The binder covered a mixed surface on a cell wall-associated NlpC family hydrolase from Paenibacillus. Greasy side chains from the target's helices and strands lay side by side there, bordered by charged and polar residues. All structures and changes in binding described here came from computation, not experiment.

The target sequence: MNQVLGTPYLWGGTTKAGFDCSGFILYVLKKFNVDDLPRTSQSQAKVGTPVAKENLRSGDLVFFNTFGNGISHAGIYLGDDQFAHSSSSKGVSISKLSERYYKDRYVTARRVVDKESYLSMVN

The starting design, an 86-residue minibinder: ESDLERIERLIREGRLREARQFAIRVIKSVAERERDPRVLRRFIAEYRAFFKRGLRRANAAGNELLVEFYGEKGLLLLIVEEALNQ

Modelled complex:
């Protein structure tokens, strides 16, 4: 299972051949009919509505400052302290927000999936 | 009681937070441990059908909390499915 989630990291990637962090988000959410997101994690951190960490739900975007100079990493929250992302070390994987590395670097979250996006599943 | 039957029971009993937590644990557990792609595909298909039916019913009933519940779990299954399609 972990190998299935290990689609490789590729700088600038937006396809199954490889993803960077924001490219993974674009790919997944486009399939859920959210296809107007900007390309970079810095820009993605400015769209939708802000979400307090205690109000996170599955589908919310979570953003991190991994280099110390602003937003530099992003993922999709899955619920239960977990998020999916493409990391440079592991490719596509699932990590915990409470893990010290991500807890210490957490910046903000954004909600971009709405009722219409959910309902697209049944159309 | 199967996992889907437990989810249905928790929803019927109005225990949505518990149903959400259990559904996440089940889906994550299968995604992490199951190694047979045929079993994974059947699991995903079964759970997608369940969540789609629930979403349709919740929307027809105007139940916004259940629309959110089923939509979030549908998104989770999509993420797991995309990880399988390498």
């Amino acid at each position: 299972m972990n190998q299935v989630l290990g689609t490789p990291y590729l700088w600038g990637g937006t396809t199954k051949a490889g993803f960077d962090c924001s490219g993974f988000i674009l790919y997944v959410l486009k399939k859920f009919n959210v296809d107007d997101l900007p390309r970079t994690s810095q820009s993605q951190a400015k769209v939708g509505t802000p979400v307090a960490k205690e109000n996170l739900r599955s589908g919310d975007l979570v953003f991190f400052n991994t280099f110390g100079n602003g937003i530099s990493h992003a993922g999709i929250y899955l619920g239960d302290d977990q998020f999916a992302h493409s990391s440079s070390s592991k490719g596509v994987s699932i990590s915990k927000l409470s893990e010290r590395y991500y807890k210490d670097r957490y910046v903000t979250a954004r909600r971009v999936v709405d009722k219409e996006s959910y309902l697209s599943m049944v159309n | 009681e199967s996992d889907l039957e437990r989810i249905e029971r928790l929803i019927r009993e109005g225990r949505l937070r518990e149903a959400r937590q259990f559904a996440i644990r089940v889906i994550k557990s299968v995604a992490e441990r199951e190694r047979d792609p045929r079993v994974l595909r059947r699991f995903i298909a079964e759970y997608r059908a369940f969540f789609k039916r629930g979403l349709r019913r919740a929307n027809a009933a105007g139940n916004e909390l259940l629309v959110e519940f089923y939509g979030e779990k549908g998104l989770l299954l999509l993420i797991v499915e995309e990880a399988l399609n390498q």

Below, names such as F32 always denote target residues, while binder residues go by position. The binder's fourth helix supplied most of the starting interface, flanked by its second and third. Each variant was built on, and compared with, the best design so far, called the reference.

The first variant combined L to G at position 75 with A to V at position 83, and was far inferior by the score. The leucine had rested against F32 and G59 and the alanine against V4, but the variant could not be placed reliably. Glycine removes a hydrophobic side chain and destabilizes helices, while valine adds bulk, so either could have been responsible.

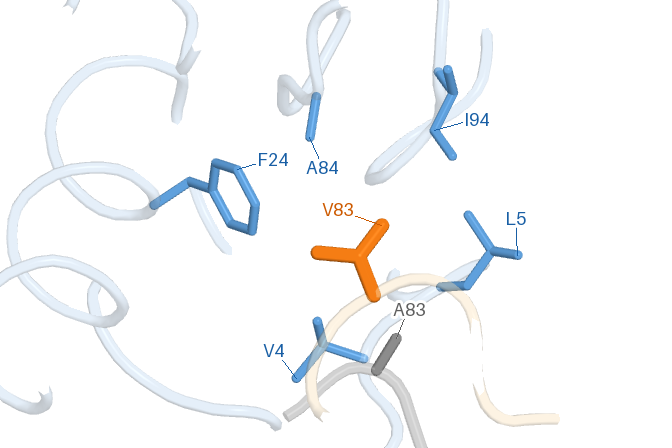
A to V at position 83, with the old side chain gray, the new one orange, and target residues V4, L5, F24, A84 and I94 blue. Each close-up shows one of several predicted models, with close polar atoms joined by dashes; a bond that most other predictions lack is treated as absent in the text.

L to M at position 78 left the prediction about level. Methionine lay against K31 and F32 just as leucine had, a like-for-like exchange, and the starting design remained the reference.

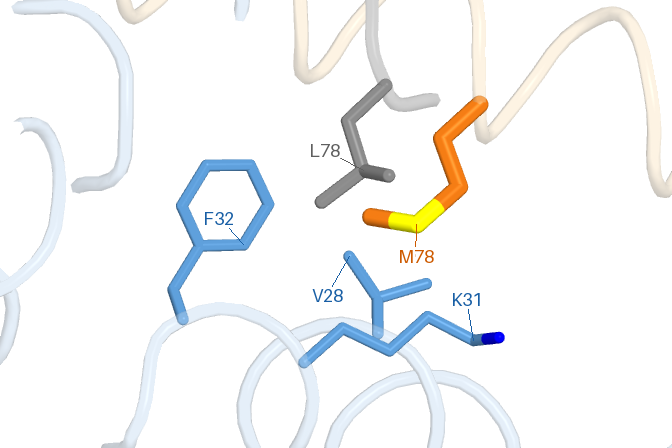
L to M at position 78, beside V28, K31 and F32.

E to F at position 32, together with N to D at position 85, also made little difference to the score. The glutamate had only grazed Q82, and phenylalanine found no lasting partner. Position 85 lost its backbone hydrogen bond to K16, which suggested that this bond was dispensable. Neither substitution was kept.

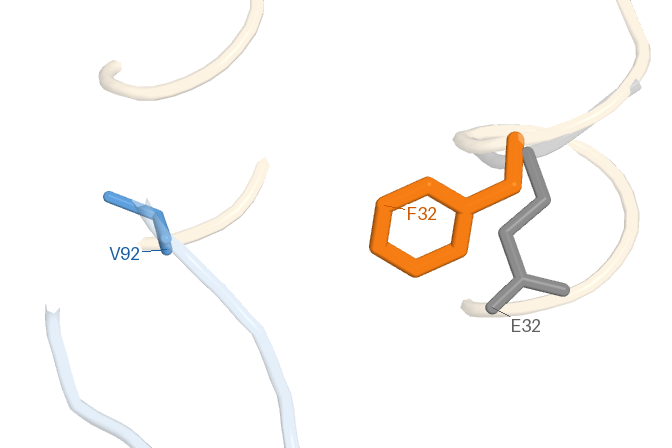
E to F at position 32 near V92, with the old binder laid onto the new pose.

With E to D at position 64 and G to V at position 74, the design came out ahead in the prediction and became the reference. The shorter acid kept the salt bridge to K115 but no longer packed against it. Valine settled against M121, which glycine had hardly reached. That added hydrophobic contact was a plausible source of the gain, though the substitutions were never separated.

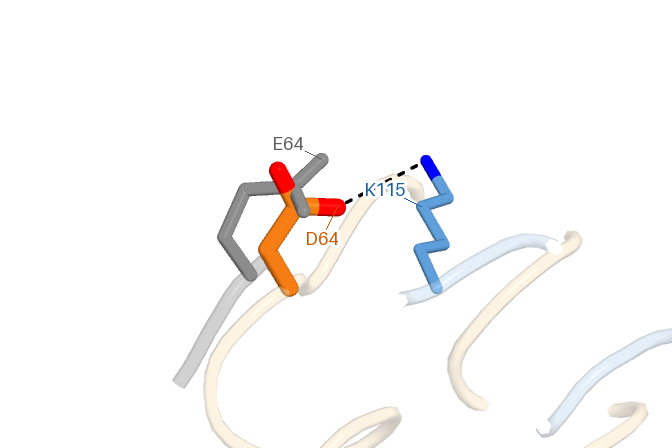
E to D at position 64, with K115.

The next variant carried L to V at position 40 and E to K at position 72, and fell far behind in the prediction. No dependable pose emerged. The glutamate had lain against R57 and S58, so lysine may have been repelled by the arginine. Position 40 had no steady target contact, but shortening it could have disturbed the binder's own fold.

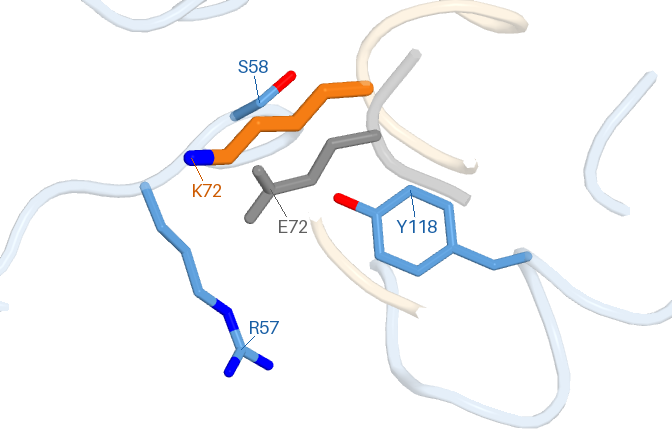
E to K at position 72, near R57, S58 and Y118.

L to H at position 55 was far inferior by the score. Leucine had nestled against Y118, L119 and V122, and with histidine the binder's placement became uncertain. A polar ring was probably a poor match for this hydrophobic helix face.

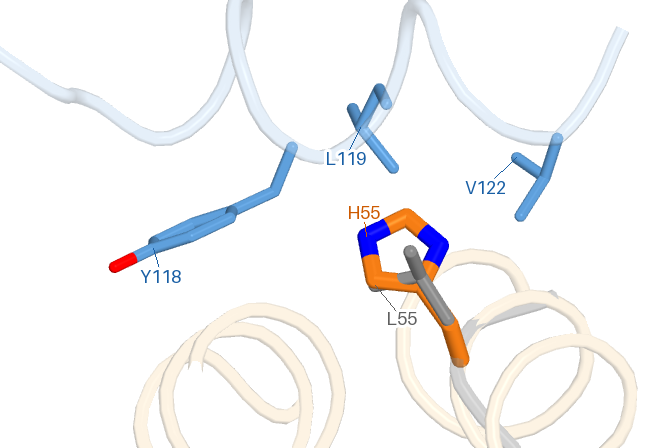
L to H at position 55 near Y118, L119 and V122, with the variant laid onto the earlier pose.

Pairing A to R at position 31 with K to R at position 52 produced a near tie, and the reference stood. Alanine had brushed V4, and its replacement made no stable contact. At position 52, arginine preserved lysine's hydrogen bond to the M121 backbone and its packing on V122, though not its packing on M121.

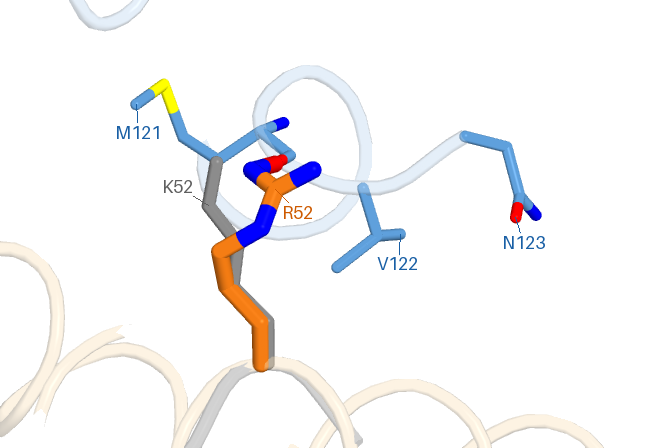
K to R at position 52, beside M121, V122 and N123.

E to K at position 68 plus E to R at position 82 came out far behind in the prediction. The first glutamate had formed a salt bridge with R57, and the second had paired with K31 and hydrogen-bonded to Y27. The variant had no convincing pose, presumably because positive charges now faced basic residues, although the cost of each reversal was unknown.

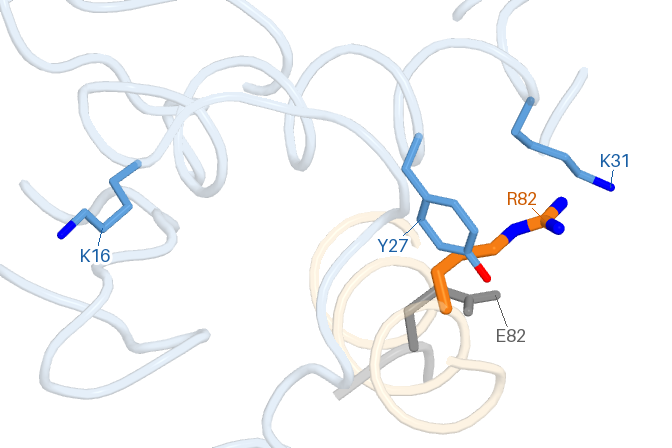
E to R at position 82, with K16, Y27 and K31.

The score hardly moved for K to M at position 52, which was not adopted. Methionine retained the packing on M121 and V122 but gave up the hydrogen bond to the M121 backbone. Contacts elsewhere with Q82, Y118 and R57 also lapsed, so none of these seemed decisive in this design.

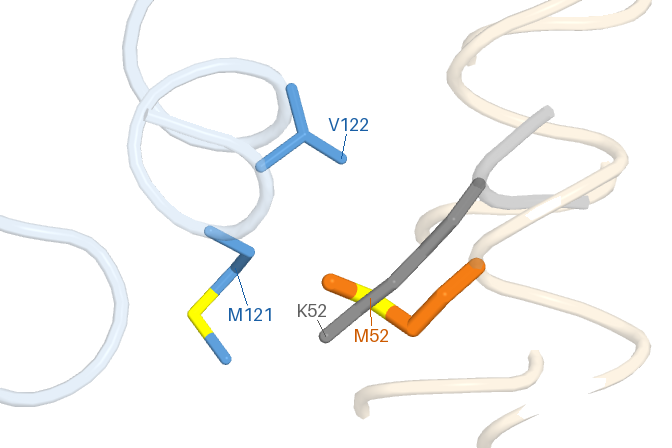
K to M at position 52, against M121 and V122.

A variant with A to V at position 31 and L to Y at position 78 proved superior by the score and took over as the reference. Valine reached W11, where alanine had only skimmed V4, and tyrosine kept leucine's partners, K31 and F32. The binder also shifted, bringing position 79 onto A84 and position 83 onto V92 while drawing position 28 away from Q82. The gain could have come from either side chain or from the new seating.

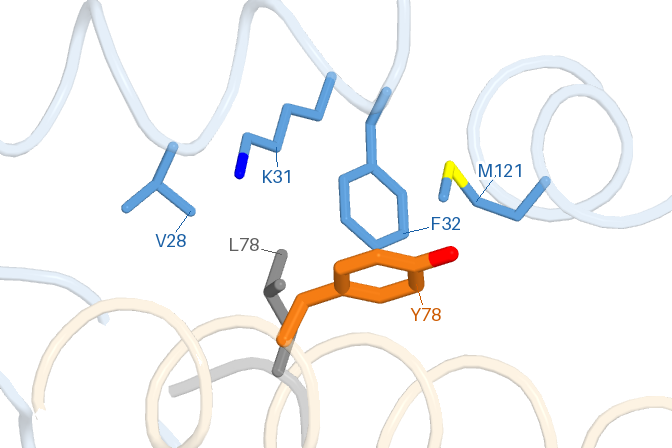
L to Y at position 78, among V28, K31, F32 and M121.

L to F at position 55 came out behind in the prediction. The ring added Y118 to leucine's contacts with L119 and V122, and positions 56 and 59 gained hydrogen bonds, although position 59 stopped packing on L119. These contacts did not explain the loss. Given the histidine result, the site perhaps suited a branched aliphatic chain better than a ring.

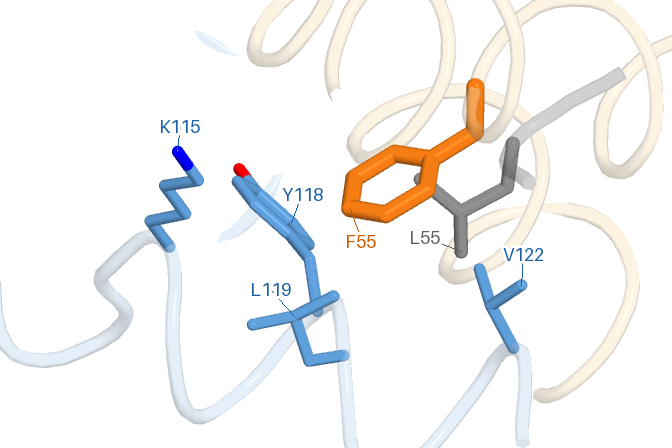
L to F at position 55, with K115, Y118, L119 and V122.

K to L at position 28 was superior by the score, making it the new reference. Lysine had leaned on W11, whereas leucine packed against L78 and Q82 on the target's strands. The pose moved again, with position 75 gaining G59 and V113 and position 72 gaining R57, while the contacts with A84 and V92 disappeared. An uncharged, greasy side chain probably sat more comfortably beside L78.

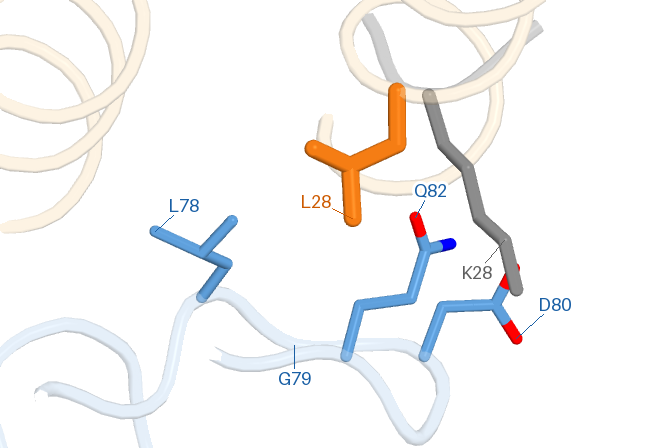
K to L at position 28 near L78, G79, D80 and Q82, with the old binder laid onto the new pose.

I to N at position 24 and N to E at position 85 together finished roughly even with the reference and were dropped. Isoleucine had packed on G79, which asparagine merely grazed, and position 85 lost a faint touch on L5. New contacts elsewhere, including a hydrogen bond from position 73 to S58, may have compensated.

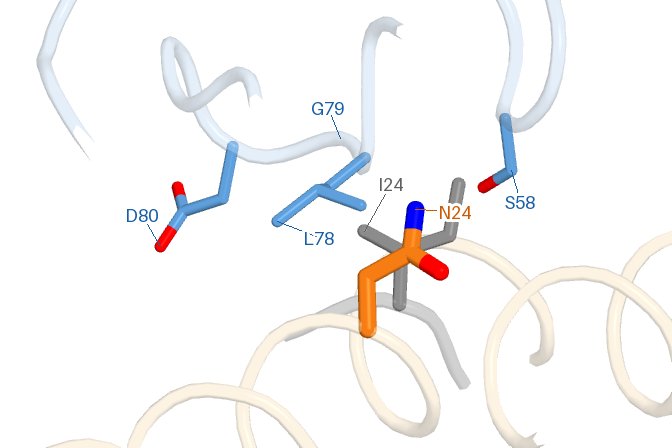
I to N at position 24, near S58, L78, G79 and D80.

Combining K to L at position 52 with L to Q at position 76 gave a design that was inferior by the score. Position 52 lost its hydrogen bond to the M121 backbone and nearly all its packing. Glutamine at position 76 traded hydrophobic contact with L78 for a hydrogen bond to that residue's backbone and packing on S58, possibly a poor exchange.

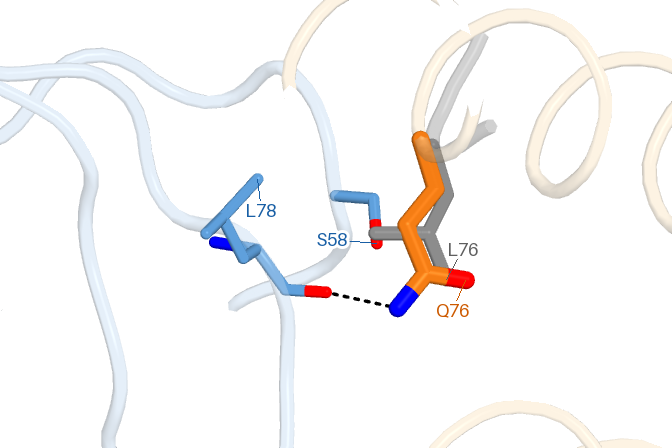
L to Q at position 76, with S58 and L78.

The prediction put L to F at position 28, with I to R at position 79, far behind. Both original side chains had packed on L78, and the variant yielded no trustworthy pose. Arginine would have pushed a charge into a largely hydrophobic patch, though the bulkier phenylalanine may also have interfered.

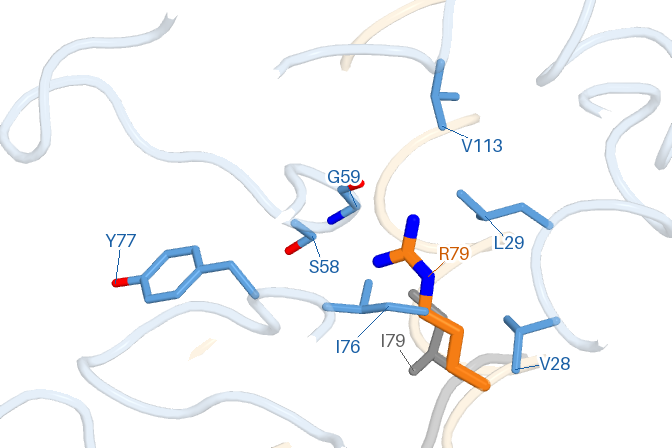
I to R at position 79 near V28, I76 and V113, with the variant laid onto the earlier pose.

L to Q at position 76 returned alongside N to K at position 85, and the pair came out behind in the prediction. Glutamine made the same exchange as before, and lysine, replacing an asparagine that scarcely met L5, put a like charge near K16. Two losses sharing the glutamine implicated it, although it was never tested alone.

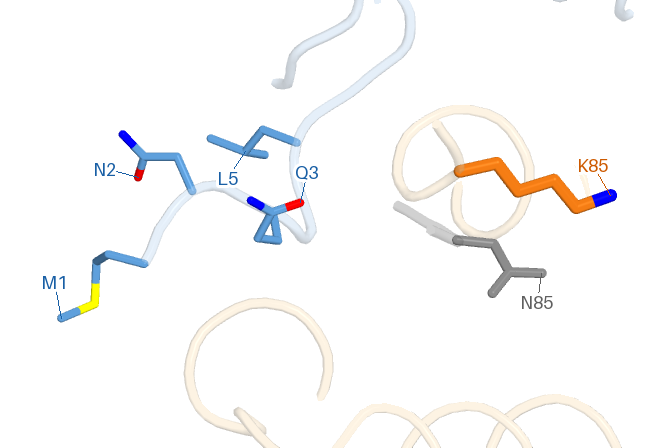
N to K at position 85, beside M1, N2, Q3 and L5.

V to F at position 67, joined by Y to D at position 78, was superior by the score and became the reference. Valine had only skirted the helix bearing Y118, L119 and V122, whereas phenylalanine packed on all of them, and position 55 moved toward M121. Aspartate kept only F32 among tyrosine's partners, giving up V28, K31 and M121, and position 25 gained a salt bridge to D80. The new aromatic packing was a likely contributor, but it was not isolated.

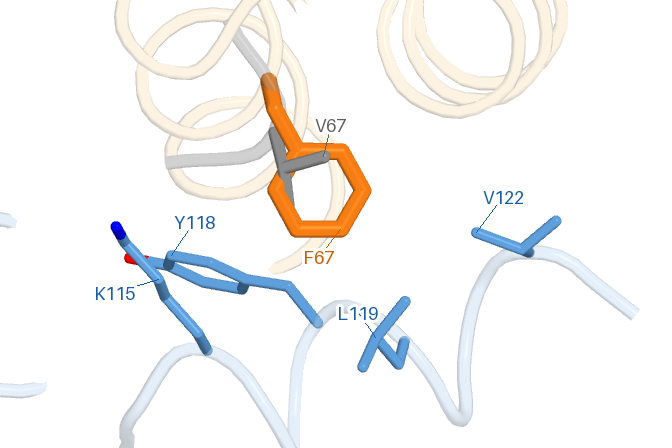
V to F at position 67, with K115, Y118, L119 and V122.

That design was the best of the run, far ahead of the start in the prediction and with a confidently modelled interface. It carried leucine at position 28, valine at 31, aspartate at 64, phenylalanine at 67, valine at 74 and aspartate at 78.

The final sequence: ESDLERIERLIREGRLREARQFAIRVILSVVERERDPRVLRRFIAEYRAFFKRGLRRANAAGNDLLFEFYGEKVLLLDIVEEALNQ

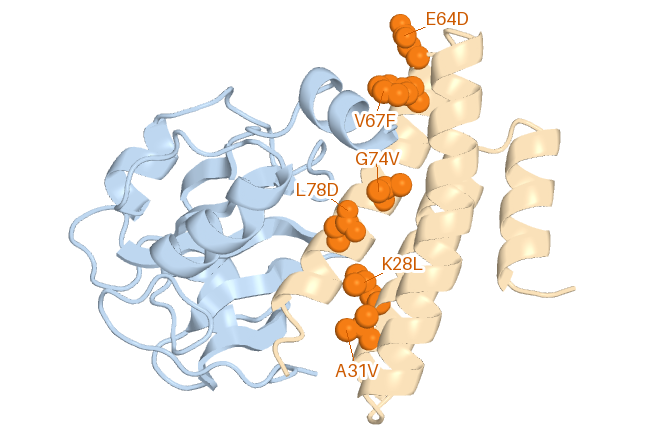
The final complex, with the target pale blue, the binder pale orange and side chains that differ from the start shown as orange spheres.

Overall, the predictions favored hydrophobic cover over two neighboring parts of this target. The helix bearing Y118, L119, M121 and V122 took leucine at position 55, phenylalanine at 67 and valine at 74, with leucine at 75 reaching across to F32 and V113. The patch around V28, I76 and L78 took aliphatic side chains at positions 28, 76 and 79. At the rim, the favored design placed acids at position 64 by K115, at 72 by S58 and at 82 by K31, while positions 52 and 78 tolerated varied chemistry. The clearest thing to avoid was a ring at position 55. On the weaker evidence of paired substitutions, the predictions also argued against glycine at 75, polar or charged residues at 76 and 79, and positive charges at 68, 72 and 82.